# Designing a minibinder for a DUF3109 family protein

The target is a DUF3109 family protein from Chloroflexota.

Target sequence: MPLKISPRLNDAEPIQRCGWPACKAACCVYGVWIDLDEQADLLAHADLIKPHLPPKRQDPARWFDGEIEPDRHTPSKQVTHTRVIRDRQHYGGSTCIFMRPDDYKCALQVAGEAAGEHPWRFKPFYCVLHPLDLDENGRIFLDEIRFMIDEPASCVRPAEGEVVLKELFAEELEYLLIRET

Starting minibinder: MRSRERLEEAIRLIREFARNRNRRRAVKRAVKSGDLFEFLARFFGLARLLPEFSDDELRELFERVRREYVQ

Predicted structure:
């Protein structure tokens, strides 16, 4: 499906990008919906991913929770969800199973880098997109800043100057749009 | 703020939070585990509203959210 950008991304906002490691992997608090073809790709490369996870998380049978929902915006038209681990020590109360507790990096990104691939090779579409999302028409947009600023898991933070949103997220947009061609 | 207005404001804030699919799923899980209000207080302006609710108001809020997000 052709990926399009909402006019919303032409707006300028007083925000800045995620503050890893200080954010403690805010983007991973809720886990992620992942297309079934993406799930299959992760499972096919499980041996490349496992070494970057703590031992208790290395069994691929634990990586997904088995929920299936329709998603007309993804290639297989169906998504499942990564398993979410309860973590009362984390400010968010939970994290995606792929979040590494020791350094707050995503194991999927570390695995891509270690394999000599693009760092986003194994990252689900919605993780690359985060904190951007799809609107009801499947266009890439950013939600209202007032919700994003007050919600730490959103991975946007206040900034003194304004930035045009499509320029702030240009790397992600370029990556995602090139893949669609 | 009147009790009914406070309840409807809390419902509105939860709906805005839950417009995102991941956040909506997180609300659903929090209802099922019994942690809804602790969860919501971490991430929204509800931290200022929740202490003003009576036990009856909190029970009504919980049932409204459960009915809306859990089958």
């Amino acid at each position: 499906m052709p990926l399009k950008i909402s006019p919303r991304l032409n707006d300028a906002e007083p925000i800045q990008r995620c503050g890893w490691p200080a954010c403690k992997a805010a983007c991973c608090v809720y886990g992620v919906w992942i297309d079934l073809d993406e799930q299959a790709d992760l499972l096919a490369h499980a041996d490349l991913i496992k070494p970057h996870l703590p031992p208790k998380r290395q069994d691929p049978a634990r990586w997904f929770d088995g929920e299936i929902e329709p998603d007309r915006h993804t290639p297989s038209k169906q998504v499942t969800h990564t398993r979410v681990i309860r973590d009362r020590q984390h400010y968010g109360g939970s994290t995606c199973i792929f979040m590494r507790p020791d350094d707050y990096k995503c194991a999927l990104q570390v695995a891509g880098e270690a394999a000599g691939e693009h760092p986003w090779r194994f990252k689900p579409f919605y993780c690359v997109l985060h904190p951007l999302d799809l609107d009801e028409n499947g266009r890439i947009f950013l939600d209202e800043i007032r919700f994003m600023i007050d919600e730490p898991a959103s991975c946007v933070r206040p900034a003194e100057g304004e930035v045009v949103l499509k320029e702030l997220f240009a790397e992600e947009l370029e990556y995602l749009l090139i893949r669609e061609t | 703020m009147r009790s009914r207005e406070r309840l409807e404001e809390a419902i509105r804030l939860i709906r805005e939070f839950a417009r995102n699919r991941n956040r909506r799923r997180a609300v659903k899980r929090a209802v099922k585990s019994g942690d809804l209000f602790e969860f919501l207080a971490r991430f929204f302006g509800l931290a200022r509203l929740l202490p003003e609710f009576s036990d009856d108001e909190l029970r009504e809020l919980f049932e409204r959210v459960r009915r809306e997000y859990v089958q």

Every structure and outcome here is a computed prediction, and none has been checked by experiment.

## The beginning of binder helix 2

Q: What does N22F do to the starting design?

A: It is expected to hurt. Binder N22 hydrogen-bonds to target W33, H81 and the G31 backbone. Phenylalanine's ring cannot make those bonds, and the variant's placement becomes uncertain.

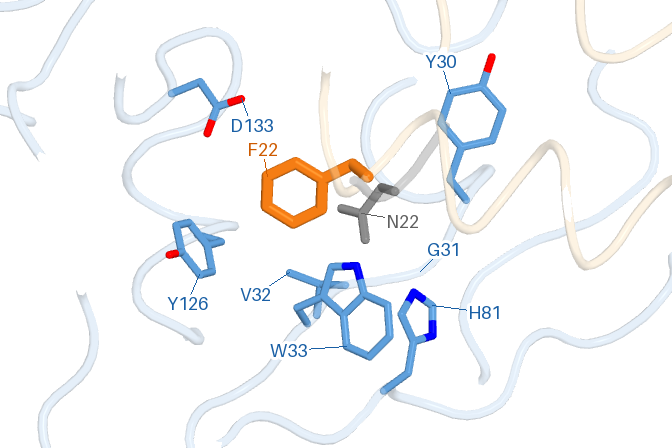
N22F near target G31, W33 and H81, with the old side chain gray, the new one orange and target residues blue. Here and below, any dashes link polar atoms that lie close in one sampled model; the text goes by what most predictions agree on, which may be fewer bonds.

Q: What about F17I/R21W/N22L/R23V?

A: Computed binding goes down sharply, with no reliable placement. The edits remove N22's hydrogen bonds and the salt bridges from R21 to target E69 and D71 and from R23 to target D143 and E151. They also shrink helix 1's F17, which rests on target Y30. No single edit can be blamed.

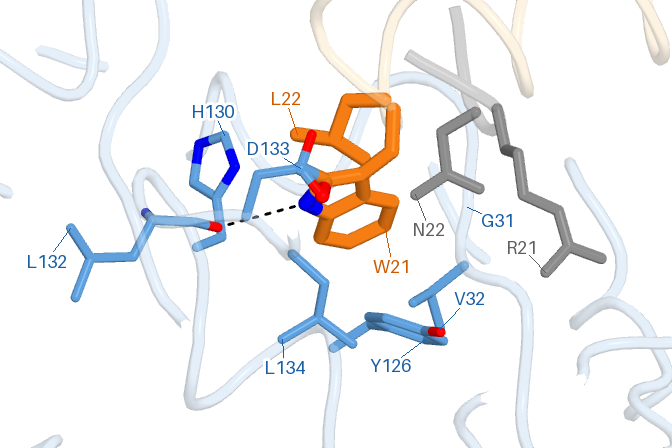
R21W/N22L near target G31, V32 and D133.

Q: How does R19K/R23E/A26L/E38T fare?

A: It ranks far lower and cannot be placed with confidence. R23E puts negative charge beside target D143 and E151, plausibly causing repulsion. A26L might also crowd target Y30, but these effects are not separated.

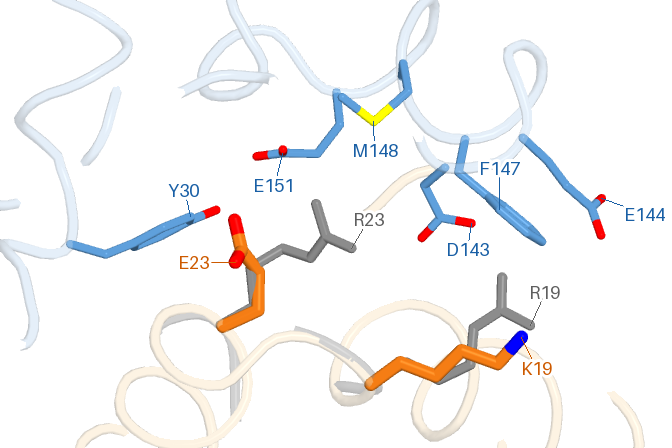
R23E/R19K laid onto the parent's pose, near target Y30, D143 and E151.

Q: What happens with R23L alone?

A: It is predicted to impair binding, and the pose is uncertain. Leucine could in principle rest against target Y30 as arginine does, but it cannot keep the salt bridges.

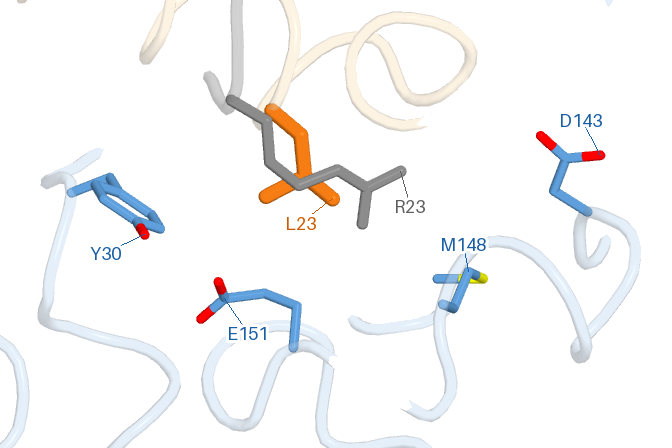
R23L near target Y30, D143 and E151.

Q: And with R23D?

A: This is expected to hurt badly, again leaving no dependable pose. Aspartate offers little surface for target Y30 and probably repels the acids that arginine pairs with. The starting design remains the parent.

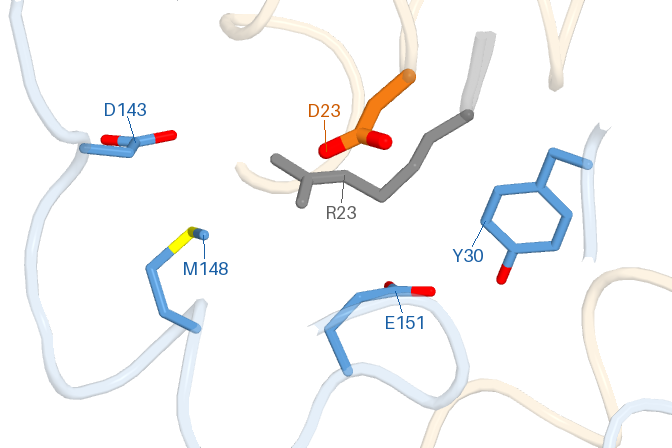
R23D near target Y30, D143 and E151.

## The loop after binder helix 3

Q: Where does F43L take the design?

A: Computed binding goes up greatly, making this the parent. F43 lies against target G92, whereas L43 only grazes target Y30, E151 and P152. Elsewhere, binder K28 gains a salt bridge to target E67, and N22 trades a hydrogen bond to target W33 for packing. Leucine's own contacts hardly explain the gain; perhaps the smaller side chain lets the binder settle differently.

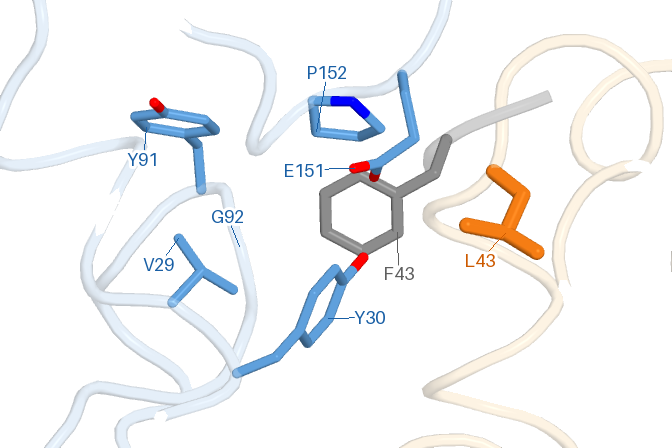
F43L near target Y30, G92, E151 and P152.

## Helix 2 along target Y30 and W33

Q: What does R23I do in this parent?

A: It is predicted to improve binding and is carried forward. Here R23 already lacks its salt bridges and simply leans on target Y30 and E151, so losing the charge may cost little. Isoleucine keeps the Y30 contact, while binder N22 gains packing on Y30 and a hydrogen bond to the target's W33 backbone.

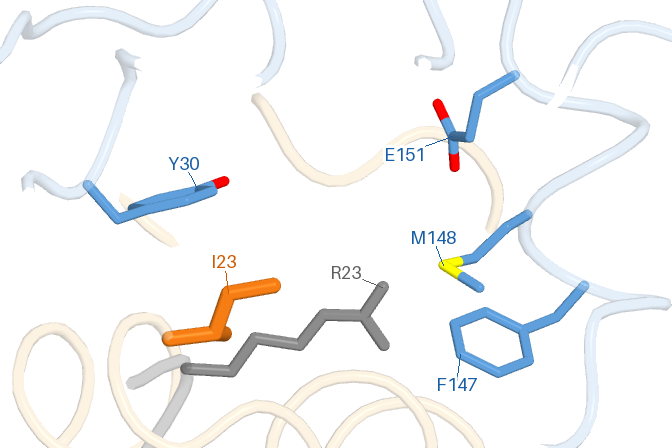
R23I near target Y30, F147 and E151.

Q: What follows from R19Q/N20F/R21L/N22L?

A: The variant ranks much lower and has no trustworthy pose. Together, the edits remove R19's salt bridge to target D143, R21's bridges to target E69 and D71, and N22's polar side chain. Losing so many polar partners is a likely cause.

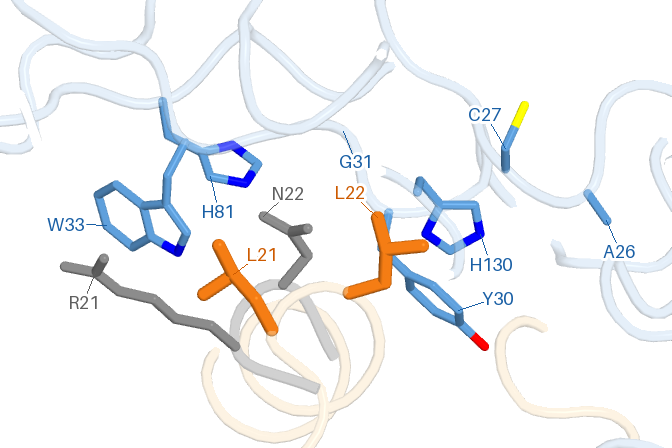
R21L/N22L laid onto the parent's pose, near target G31, W33 and H81.

Q: How does N22D compare with the parent?

A: It is predicted to impair binding severely. Aspartate keeps hydrogen bonds to target H81 and the W33 backbone, but loses the bond to the target's G31 backbone and the packing along Y30, G31 and V32. Unlike asparagine, it has no side-chain NH to donate. Binder R42, on helix 3, also lets go of the target backbone at R88, H90 and Y91.

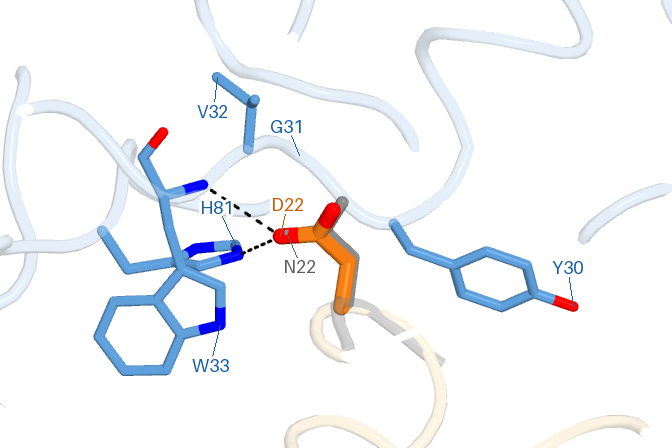
N22D near target G31, W33 and H81.

Q: What is the effect of I23L?

A: Computed binding drops steeply, and the placement is unreliable. Isoleucine rests against target Y30, and leucine has the same size but branches farther from the backbone. Leucine has now ranked lower in two parents, suggesting that shape matters here, though the contacts do not show why.

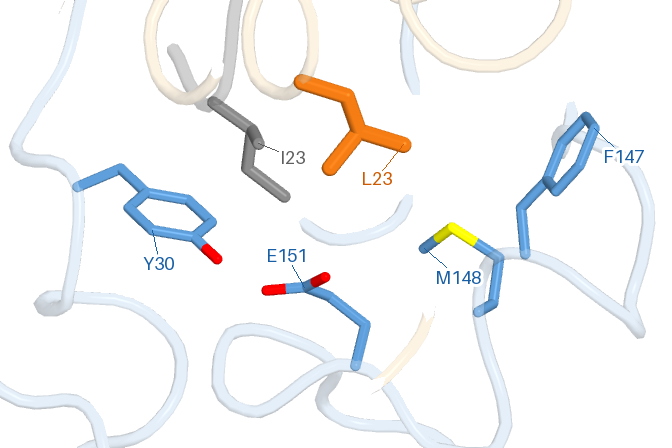
I23L near target Y30, F147 and E151.

Q: What comes of N22D/I23R/R25Y/F53M?

A: This combination ranks higher and becomes the parent. Tyrosine gives up R25's salt bridges to target D65 and E67, but lies against both, keeps contact with target W33 and H81, and hydrogen-bonds to D65. Its ring and hydroxyl seem suited to this mixed aromatic and acidic patch.

D22 now nestles against target G31 and V32, R23 rests on target Y30, and M53 makes no lasting target contact. No edit earns the credit alone, but N22D, costly by itself, is accommodated in this company.

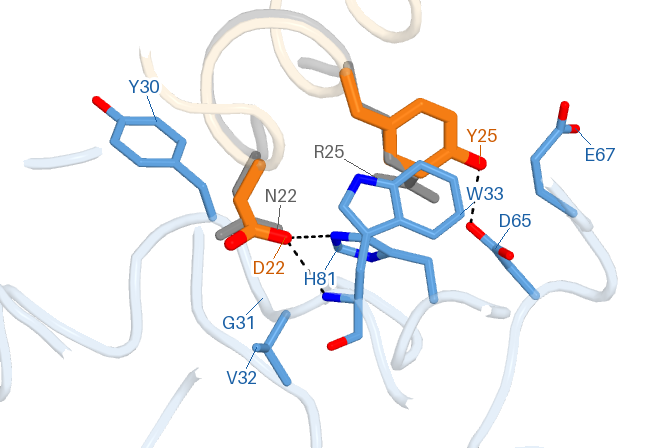
N22D/R25Y near target W33, D65, E67 and H81.

## The target's D143 and R86–G93 loop

Q: How does R19E/N20V/R29D/E38N turn out?

A: It is expected to hurt considerably. D29 keeps R29's contact with target V84 and adds a salt bridge to target R86. However, E19 loses the bridge to target D143, N38 loses the one to target R88, and V20 finds no steady partner. The new charge pair appears insufficient to offset the rest.

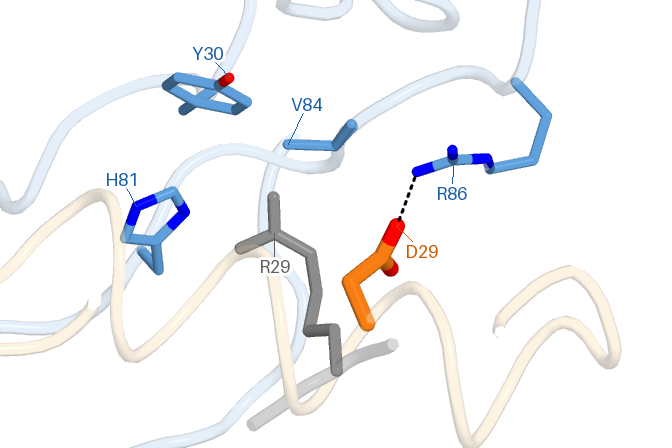
R29D near target V84 and R86.

Q: And R19H/Y25W/D35Q/R42W?

A: Computed binding falls a long way. H19 still hydrogen-bonds to target D143, but W25 leaves target D65 and E67 for Y30 and V84. Q35 loses the salt bridge to target R86, and W42 exchanges backbone hydrogen bonds at target H90 and Y91 for contact with P152. The added packing seems a poor substitute for these polar links.

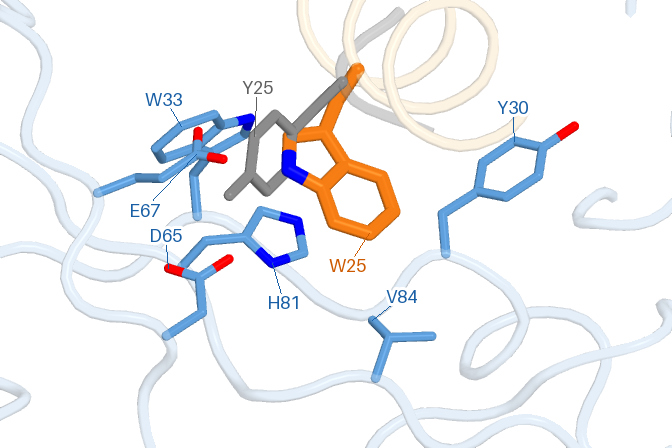
Y25W near target Y30, W33, D65, E67 and V84.

## Helix 1 and the tip of helix 2

Q: What does R12T do?

A: The ranking is essentially unchanged, and the parent stays. Neither side chain at this helix 1 position holds a steady target contact, which probably explains the indifference.

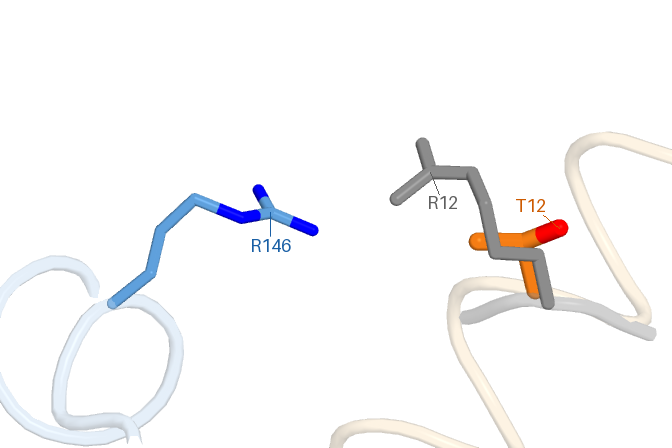
R12T near target R146.

Q: What about R21E?

A: Computed binding stays about level, so the edit is not kept. Glutamate loses arginine's salt bridges to target E69 and D71, its packing and its bond to the target's P70 backbone. The binder's backbone hydrogen bond to target W33 survives. Those side-chain contacts may be worth less than they look, perhaps because water competes for them.

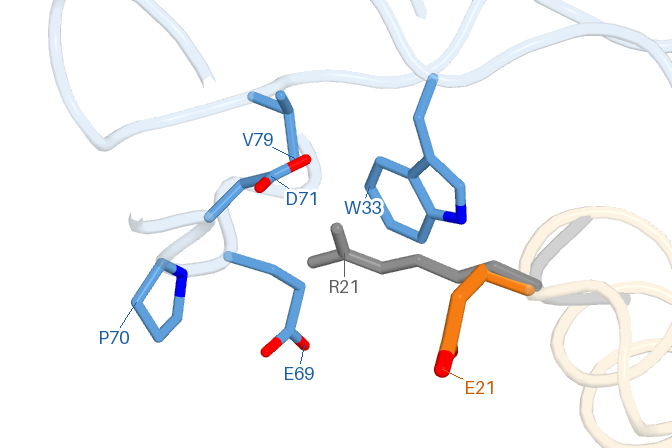
R21E near target W33, E69, P70 and D71.

## The interface as a whole

The best design comes from round 11. It carries N22D/R25Y/F43L/F53M, ranks far higher than the start and has a confidently predicted interface.

Final minibinder: MRSRERLEEAIRLIREFARNRDRRYAVKRAVKSGDLFEFLARLFGLARLLPEMSDDELRELFERVRREYVQ

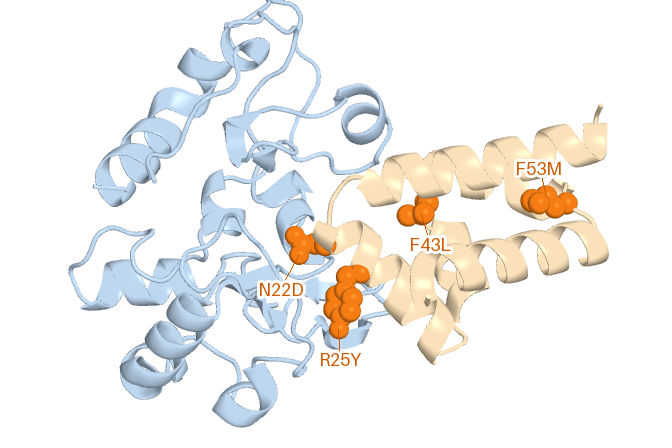
The final complex, with the target pale blue, the binder pale orange and side chains that differ from the start as orange spheres.

The predictions favor a binder that covers target Y30 with F17, R23, A26 and F39, and places a small hydrogen-bonding residue at 22 against target G31–W33 and H81. Asparagine suits that position, while aspartate is favored only with its accompanying edits, including tyrosine at 25 beside target D65 and E67. Position 23 takes arginine or, in the parent tested, isoleucine. Leucine at 43 gives the largest predicted gain from a single edit.

Around this center, the favored design pairs binder R19, K28, D35 and E38 with target D143, E67, R86 and R88, respectively, and uses R42 to hold the target's H90–Y91 backbone. These contacts are not tested individually. Binder positions 12 and 21 tolerate the single edits tried.

The predictions argue against large hydrophobic residues at 22, leucine or acids at 23, and giving up several polar contacts at once.